Q: The target is the bacterial repressor LexA, with this sequence: MERKGYIRKAFNQSRSIELVRRDALPGAVELPLLGEVAAGQPIEAVPDTETVLVPPDLLRKKGENYVLRVVGNSMIDEQIRDGDYIIVNSRPTAEDGEMVVALVGGESATVKKLYRERDGRVRLQPANETLSPIFVDPDDLTVQGIVVGVIRRY

The starting minibinder is: RPSALPFDLAEPRWQPRPGEQANRVTLTDPDGREHVLDLSIAQLIEMIRELRRHGVTRFRYRLGAAQ

Structure prediction before any mutation:
């Protein structure tokens, strides 16, 4: 009789040190991969059923949590690279300093830190502090959610 | 030929829910028809699961700002 259900993933990874154990990822949460994101493009569906395992302490209890896969290097200014997964908590608003996934002009995705300016504009600040921010009219910006984590697989 | 979708988009489960953020979803069904919907992320996840559960794999969607 075999009790291999706990470590099947490790068996298929020739370089994994994972053991034959009951559960290699206790407490992890499966989140749906809802689509792909590239700066300046709409957020679009991935046609498969992929899920991503995420540590539960990254997740917000209110709102849906989901994952987007980054395509290309258009978000390198946020230290986010091609193939990264960003974990998003769905929300219509964000606090100053939170990193958001937002749509500019209704469909154009951006991932930036969000700050409200005294003159009523929204400042979208790259994570690379040496880069100039983008200012947008709040009427042209729709917050999809906040980025609560980034997962990179090598 | 029957509908390319395994459910009716008029069903209550696909209608706007109070208190949830709606997202404009443009769904392209297997026949290439576009359907413009207002769904929460939770509803979108449910819709994708239902499509997959019925063996529908040739669909696309994109997200935009709700009106």
């Amino acid at each position: 009789m075999e009790r291999k259900g706990y470590i099947r993933k490790a068996f298929n990874q020739s370089r994994s040190i994972e053991l034959v154990r009951r559960d290699a990822l206790p407490g992890a949460v499966e989140l749906p991969l809802l689509g792909e994101v590239a700066a300046g493009q709409p957020i679009e569906a991935v046609p498969d059923t992929e899920t991503v395992l995420v540590p539960p302490d990254l997740l917000r209890k209110k709102g849906e949590n989901y994952v987007l896969r980054v395509v290309g290097n258009s978000m390198i200014d946020e230290q986010i690279r091609d193939g990264d997964y960003i974990i998003v908590n769905s929300r219509p608003t964000a606090e100053d300093g939170e990193m958001v996934v937002a749509l500019v002009g209704g469909e154009s995705a951006t991932v930036k830190k969000l700050y409200r300016e005294r003159d009523g504009r929204v400042r979208l600040q790259p994570a690379n502090e040496t880069l100039s921010p983008i200012f947008v009219d709040p009427d042209d910006l729709t917050v999809q959610g906040i980025v609560v984590g980034v997962i990179r697989r090598y | 030929r029957p509908s390319a979708l395994p459910f009716d988009l008029a069903e209550p489960r696909w209608q706007p829910r109070p208190g949830e953020q709606a997202n404009r979803v443009t769904l392209t069904d297997p026949d290439g028809r576009e359907h413009v919907l207002d769904l929460s992320i939770a509803q979108l996840i449910e819709m994708i699961r239902e499509l997959r559960r019925h063996g529908v794999t040739r669909f696309r969607y994109r997200l935009g700002a709700a009106q």

A: All structures and binding outcomes here are computed predictions, not measurements.

Q: What would you expect the binder substitution R52Y to do to binding strength?

A: Probably weaken it. On helix 1, R52 hydrogen-bonds to the backbone of target D48 and rests against T49. Tyrosine keeps both and adds a hydrogen bond to the target's P47 backbone, plus packing on P47 and D48, so the contacts don't explain the loss. The starting design remains the parent, the best design so far, on which the next step builds.

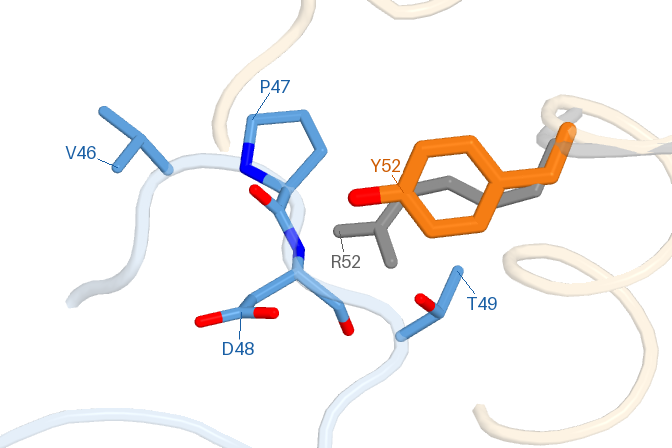
R52Y beside target P47, D48 and T49, with the old side chain gray, the new one orange and target residues blue. These views use one predicted model apiece and draw its polar contacts as dashes; the text counts only contacts that most of the models share.

Q: Would R52T count as an affinity-maturing substitution?

A: No, predicted affinity stays about flat. Threonine still meets target T49 but gives up the hydrogen bond to D48, and binder I41 loses touch with target L34. That bond appears dispensable. The parent keeps R52.

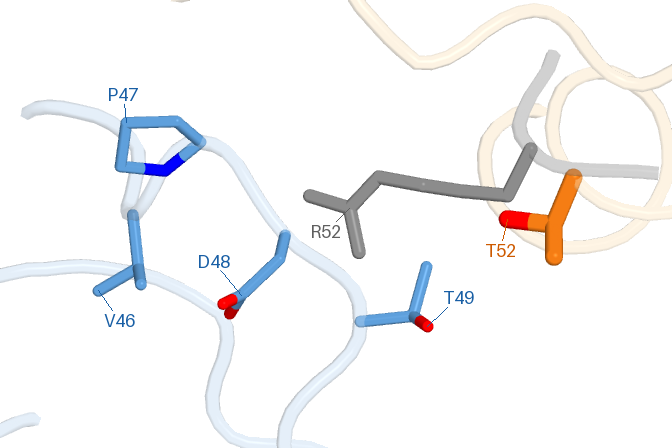
R52T near target P47, D48 and T49.

Q: Should the variant with Q21F and R62P bind worse than the parent?

A: Yes, it is predicted to bind far worse. In the parent, loop residue Q21 lies against target P92 and hydrogen-bonds to the V143 backbone, while R62, on strand 3, contacts target P42 and E44 and forms a salt bridge with E107. The variant cannot be placed reliably on the target. Neither new side chain could make those polar interactions, and proline may distort the strand, but their effects can't be separated.

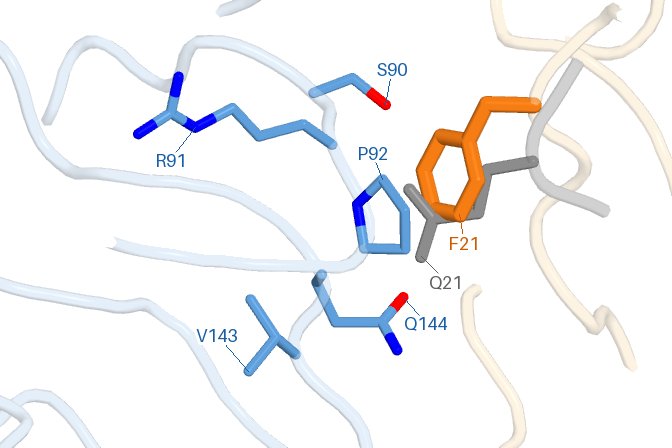
Q21F with target P92, V143 and Q144.

Q: If N23E were made, would binding suffer?

A: Yes, predicted binding suffers greatly. N23, on strand 1, only grazes target Q144, and with glutamate no dependable binding arrangement emerges. A longer, negatively charged side chain may be unwelcome here, though so faint a contact hardly explains the size of the loss.

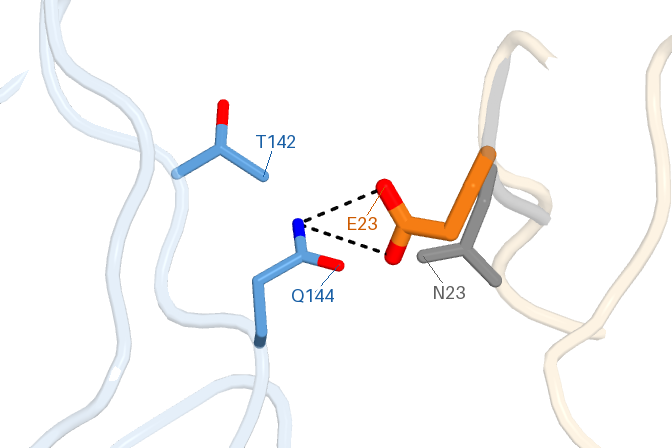
N23E near target T142 and Q144.

Q: What should L63I do to binding, if anything?

A: It is expected to strengthen it. Both residues, on strand 3, pair backbone to backbone with target I43 and pack against it. The unchanged contacts offer no explanation, but a beta-branched side chain favors an extended strand and may steady the pairing. L63I is carried forward.

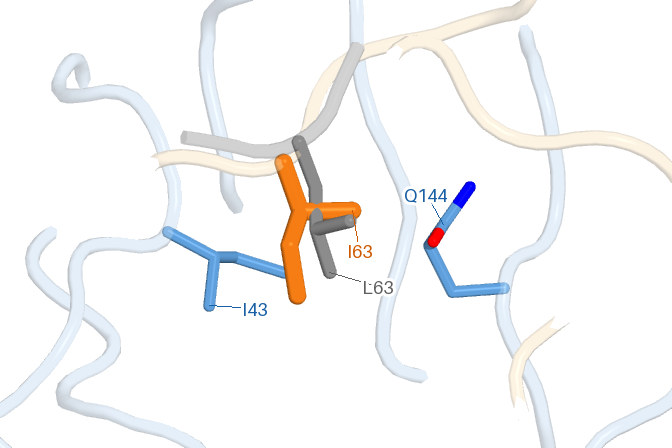
L63I beside target I43 and Q144.

Q: Does F59Y mature the affinity of this new parent?

A: Yes, modelled affinity rises. F59, in a binder loop, has no consistent contact with the target, whereas tyrosine just reaches target T49. Its hydroxyl may suit that polar neighbor, though the contact is thin evidence. The parent now carries F59Y and L63I.

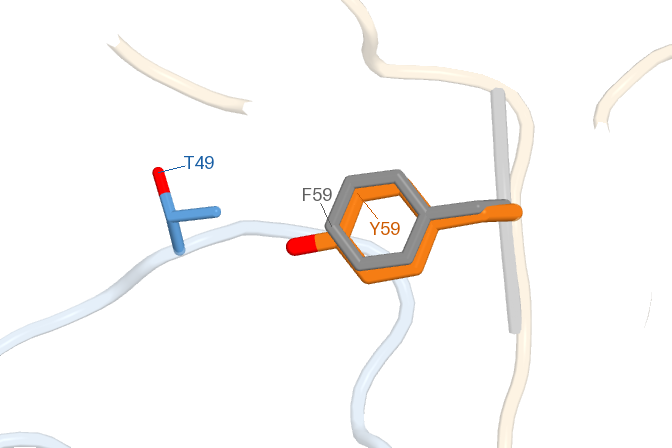
F59Y next to target T49.

Q: Would Q21N with R52M bind less well than the parent?

A: Yes, far less well in the prediction. Asparagine still meets target P92 but, being shorter than glutamine, apparently cannot reach the V143 backbone. Methionine stays against target T49 without the hydrogen bonds R52 makes to it in this parent. Binder I45 also loses target L34, and binder A65 loses target T142. This step doesn't isolate either substitution.

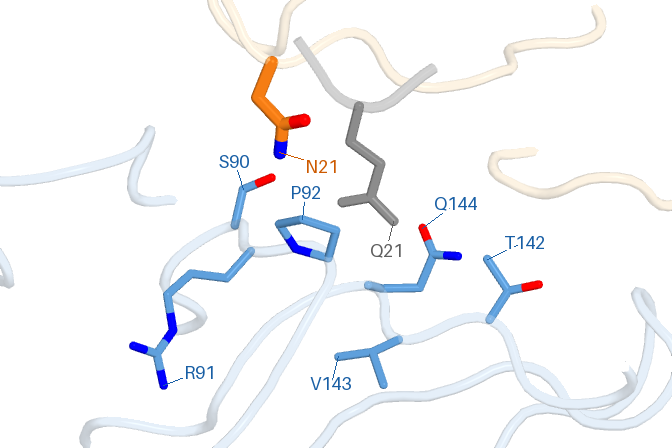
Q21N among target S90, P92 and V143.

Q: Would binding suffer with L44I and Y61W together?

A: Yes, it is predicted to suffer. On helix 1, I44 sits more firmly against target L34 than leucine does. On strand 3, tryptophan keeps the backbone pairing and packing with target A45, but loses tyrosine's hydrogen bond to the L34 backbone. Binder I48 and I63 replace I41 and I45 against L34, and R52 loses a hydrogen bond to target T49. Either the missing hydroxyl or the rearranged packing could be responsible.

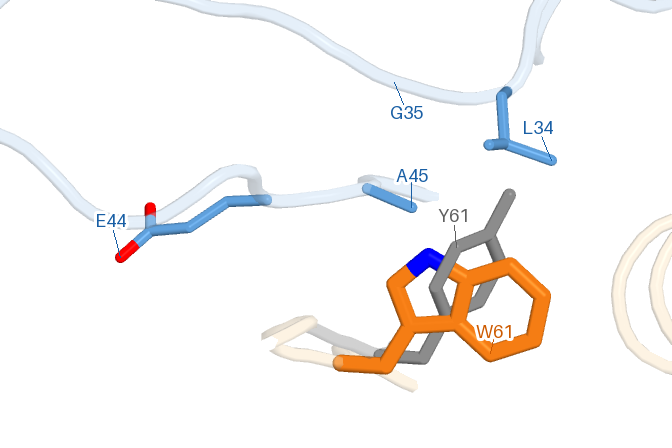
Y61W with target L34, G35, E44 and A45.

Q: What do you expect from pairing Y61W with A65N?

A: Much weaker predicted binding. W61 again lacks the hydrogen bond to target L34. In the parent, loop residue A65 pairs with the backbone of target G106 and nestles against G106 and T142; asparagine merely brushes G106. Binder N23 also loses a hydrogen bond it makes to target Q144 in the parent. Position 65 may need a small residue, although it isn't changed alone.

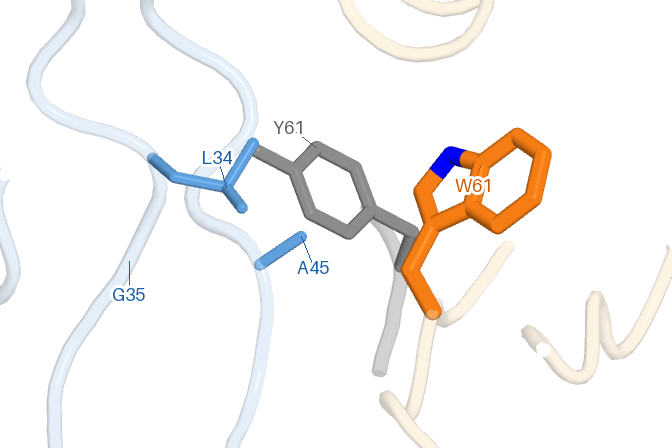
Y61W beside target L34, G35 and A45.

Q: Is Q21R an affinity-maturing substitution?

A: No, it sharply erodes predicted affinity. Arginine preserves the contact with target P92 but not the hydrogen bond to the V143 backbone. Binder I41 also leaves target L34, and R52 loses a hydrogen bond to target T49. Being long and polar seems insufficient here, which suggests that the placement of glutamine's amide matters.

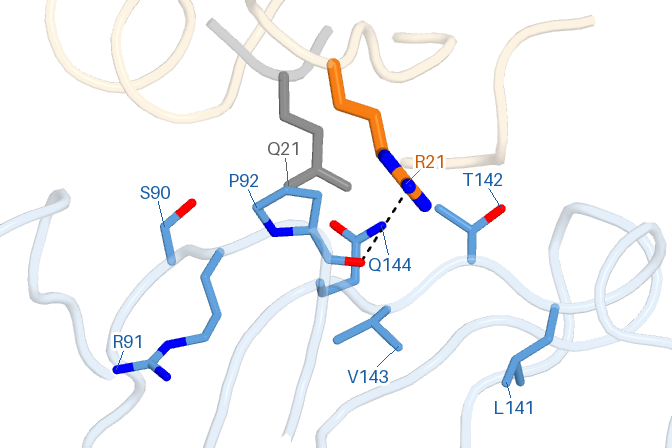
Q21R among target R91, P92 and V143.

Q: Should the I41V variant bind worse than the parent?

A: No, it is predicted to bind about the same. On helix 1, the smaller valine retains target E64, Y66 and S90 but loses L34. Elsewhere, binder Y59 picks up target P47 and binder R60 picks up target V46, while R52 drops a hydrogen bond to target T49. These shifts may cancel out. The parent keeps I41.

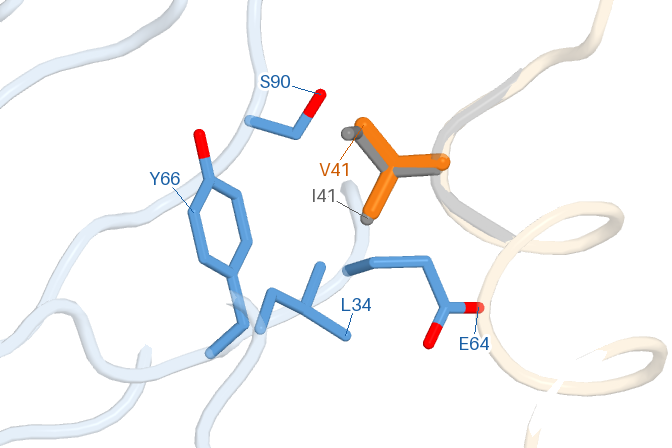
I41V with target L34, E64, Y66 and S90.

Q: If Q21T were made, would it hurt binding?

A: Yes, severely, according to the prediction. Threonine hardly reaches target P92 and makes no hydrogen bond to V143. Binder N23 loses its bond to target Q144 too, although Y59 gains contact with target P47. As with asparagine and arginine, a large decline accompanies the loss of the V143 bond, which points to Q21 as an anchor.

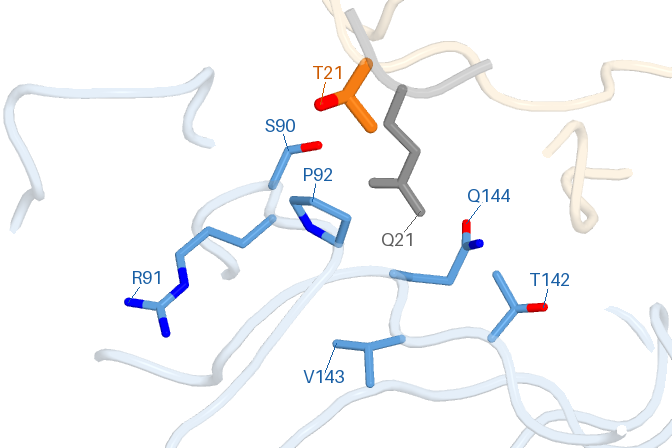
Q21T near target P92, V143 and Q144.

Q: How would I63P affect binding strength?

A: It is expected to weaken it drastically. I63 pairs its backbone with target I43, and the proline variant finds no convincing position on the target. Proline lacks a backbone NH and fits poorly in strands, so it plausibly breaks a pairing that both leucine and isoleucine support.

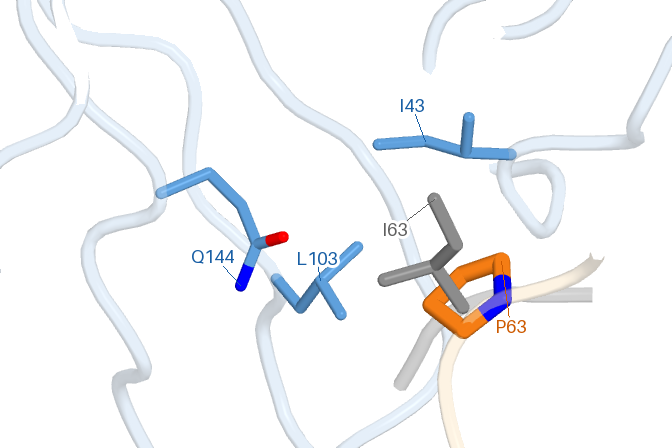
I63P beside target I43, L103 and Q144.

Q: Would A22V together with I48W mature affinity?

A: Yes, computed affinity improves. Loop position 22 makes no lasting target contact as either alanine or valine. On helix 1, I48 only skims target L34 and T49, whereas tryptophan spreads across P32, L34, T49, E50 and T51 and hydrogen-bonds to the L33 backbone. Binder I41 loses target L34, and R52 loses a hydrogen bond to target T49. The broad ring seems to cover an underused surface, but a contribution from A22V can't be excluded. Both substitutions join the parent.

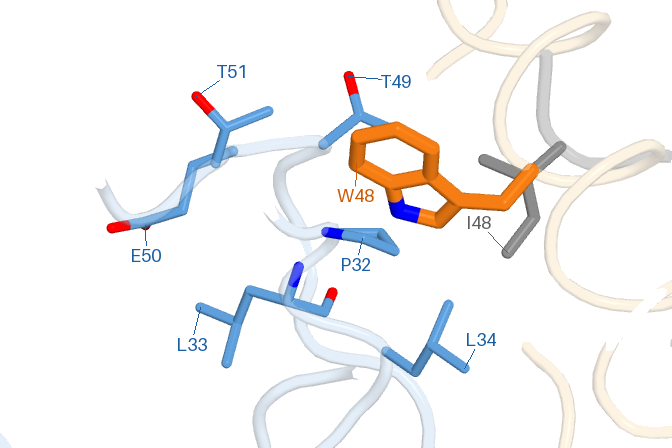
I48W among target P32, L33, L34, T49, E50 and T51.

Q: Should a variant with T57V and G64W bind worse than this parent?

A: Yes, much worse, as modelled. Loop position 57 stays in faint contact with target P47. On strand 3, G64 lightly touches target L103, G106 and E107, while tryptophan presses against P42 and E107. Binder R62 gains a salt bridge to target E44, but I41 loses target E64, and W48 loses target E50 and its bond to L33. Bulk on the strand may unseat the helix, though T57V could also play a part.

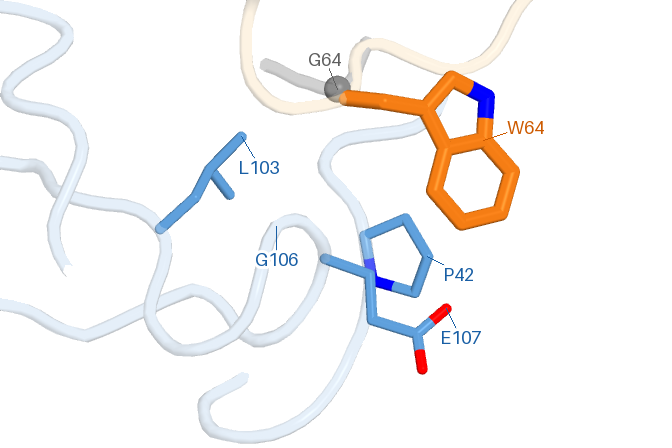
G64W with target P42, L103, G106 and E107.

Q: Would making I45M and R62L harm binding?

A: Yes, predicted binding declines. On helix 1, methionine meets the same target residues as isoleucine: P32, L34 and E64. L62 exchanges arginine's contact with target P42 and salt bridge to E107 for packing on E44. Binder R60 gains a salt bridge to target E44, and W48 loses target E50. The missing E107 charge pair is a plausible cause, but it isn't isolated.

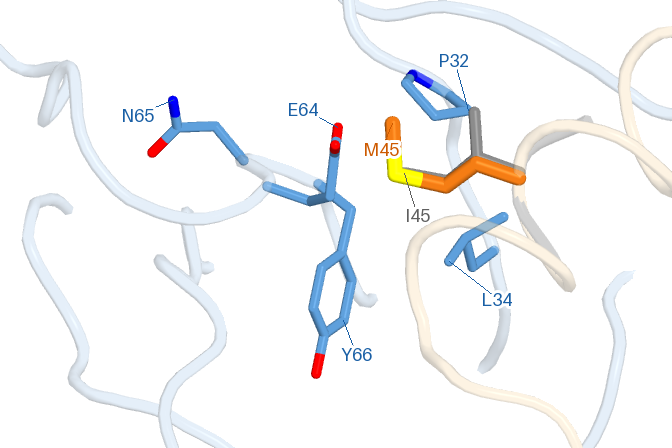
I45M beside target P32, L34 and E64.

Q: What would I45Q alone do to binding?

A: Probably weaken it a great deal. Glutamine keeps only target P32, losing L34 and E64, and the binder shifts. Binder N23 and I41 now hydrogen-bond to target E64, and I41 meets target P32, but Q21 loses target P92 and V143, and N23 loses target Q144. A polar amide seems ill suited to this largely hydrophobic patch.

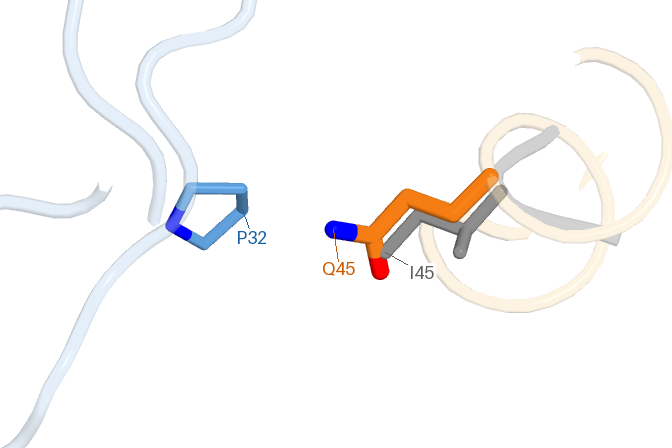
I45Q near target P32, with the old binder laid onto the new pose.

Q: Do R52Q and A65L together amount to affinity maturation?

A: No, predicted affinity falls steeply. Glutamine rests on target T49 just as R52 does in this parent. L65 keeps the backbone bond to target G106 but loses alanine's close fit against G106 and T142. Binder I41 loses target E64, and W48 loses target E50 and its bond to L33. Since position 52 tolerates threonine in the starting design, suspicion falls on leucine's bulk, without proof.

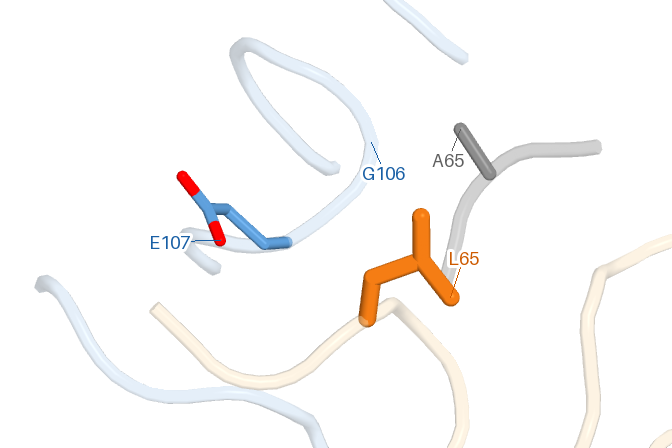
A65L near target G106 and E107, with the old binder laid onto the new pose.

Q: Should the W48R variant bind worse than the parent?

A: No, its predicted binding is about the same. Arginine keeps the hydrogen bond to the target's L33 backbone and the packing on L34, and adds a bond to the D48 backbone, while giving up tryptophan's other contacts. Binder Q21 gains a hydrogen bond to target S90, I41 regains target L34, and Y59 meets target P47. These gains may offset the lost ring. The parent keeps W48.

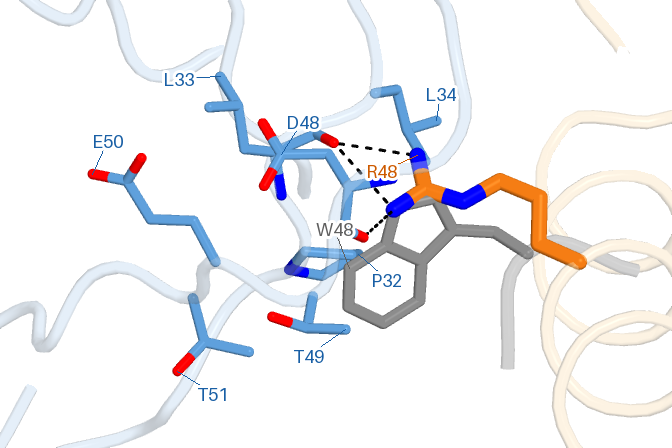
W48R among target L33, L34, D48 and T49.

Q: Which design comes out best overall?

A: The one carrying A22V, I48W, F59Y and L63I. It is predicted to bind far better than the start, with a confidently modelled interface. Its sequence is: RPSALPFDLAEPRWQPRPGEQVNRVTLTDPDGREHVLDLSIAQLIEMWRELRRHGVTRYRYRIGAAQ

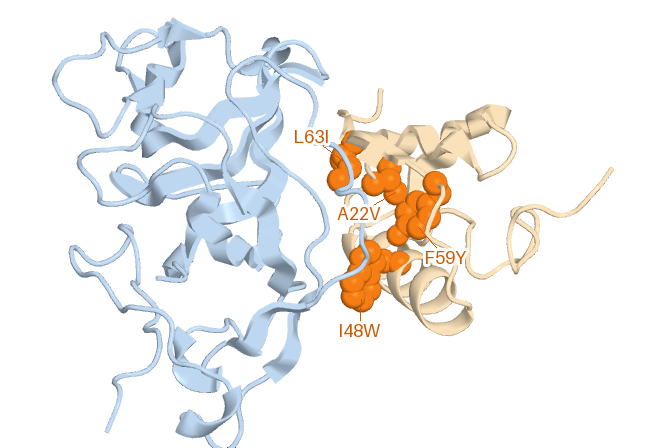
The whole final complex, with the target pale blue, the binder pale orange and the side chains that differ from the start as orange spheres.

Q: What does this target want from a binder?

A: The predictions favor backbone pairing along strand 3 and the loop after it, with binder positions 61, 63 and 65 meeting target A45, I43 and G106. Isoleucine is preferred to leucine at 63, and tyrosine to phenylalanine at nearby 59. They also favor keeping Y61 for its bond to target L34, R62 for its salt bridge to target E107, and small residues at 64 and 65, though that evidence comes from paired substitutions.

Glutamine is strongly favored at binder position 21, where it reaches the target's V143 backbone, alongside N23 at target Q144. On helix 1, the predictions favor a hydrophobic residue at 45 against target P32 and L34. At 48, tryptophan and arginine do about equally well, both reaching the target's L33 backbone. There is some latitude for valine at 41 and threonine at 52.

They argue against proline in strand 3, replacing Q21, glutamate at 23, glutamine at 45 and tyrosine at 52, where extra contacts come with weaker predicted binding.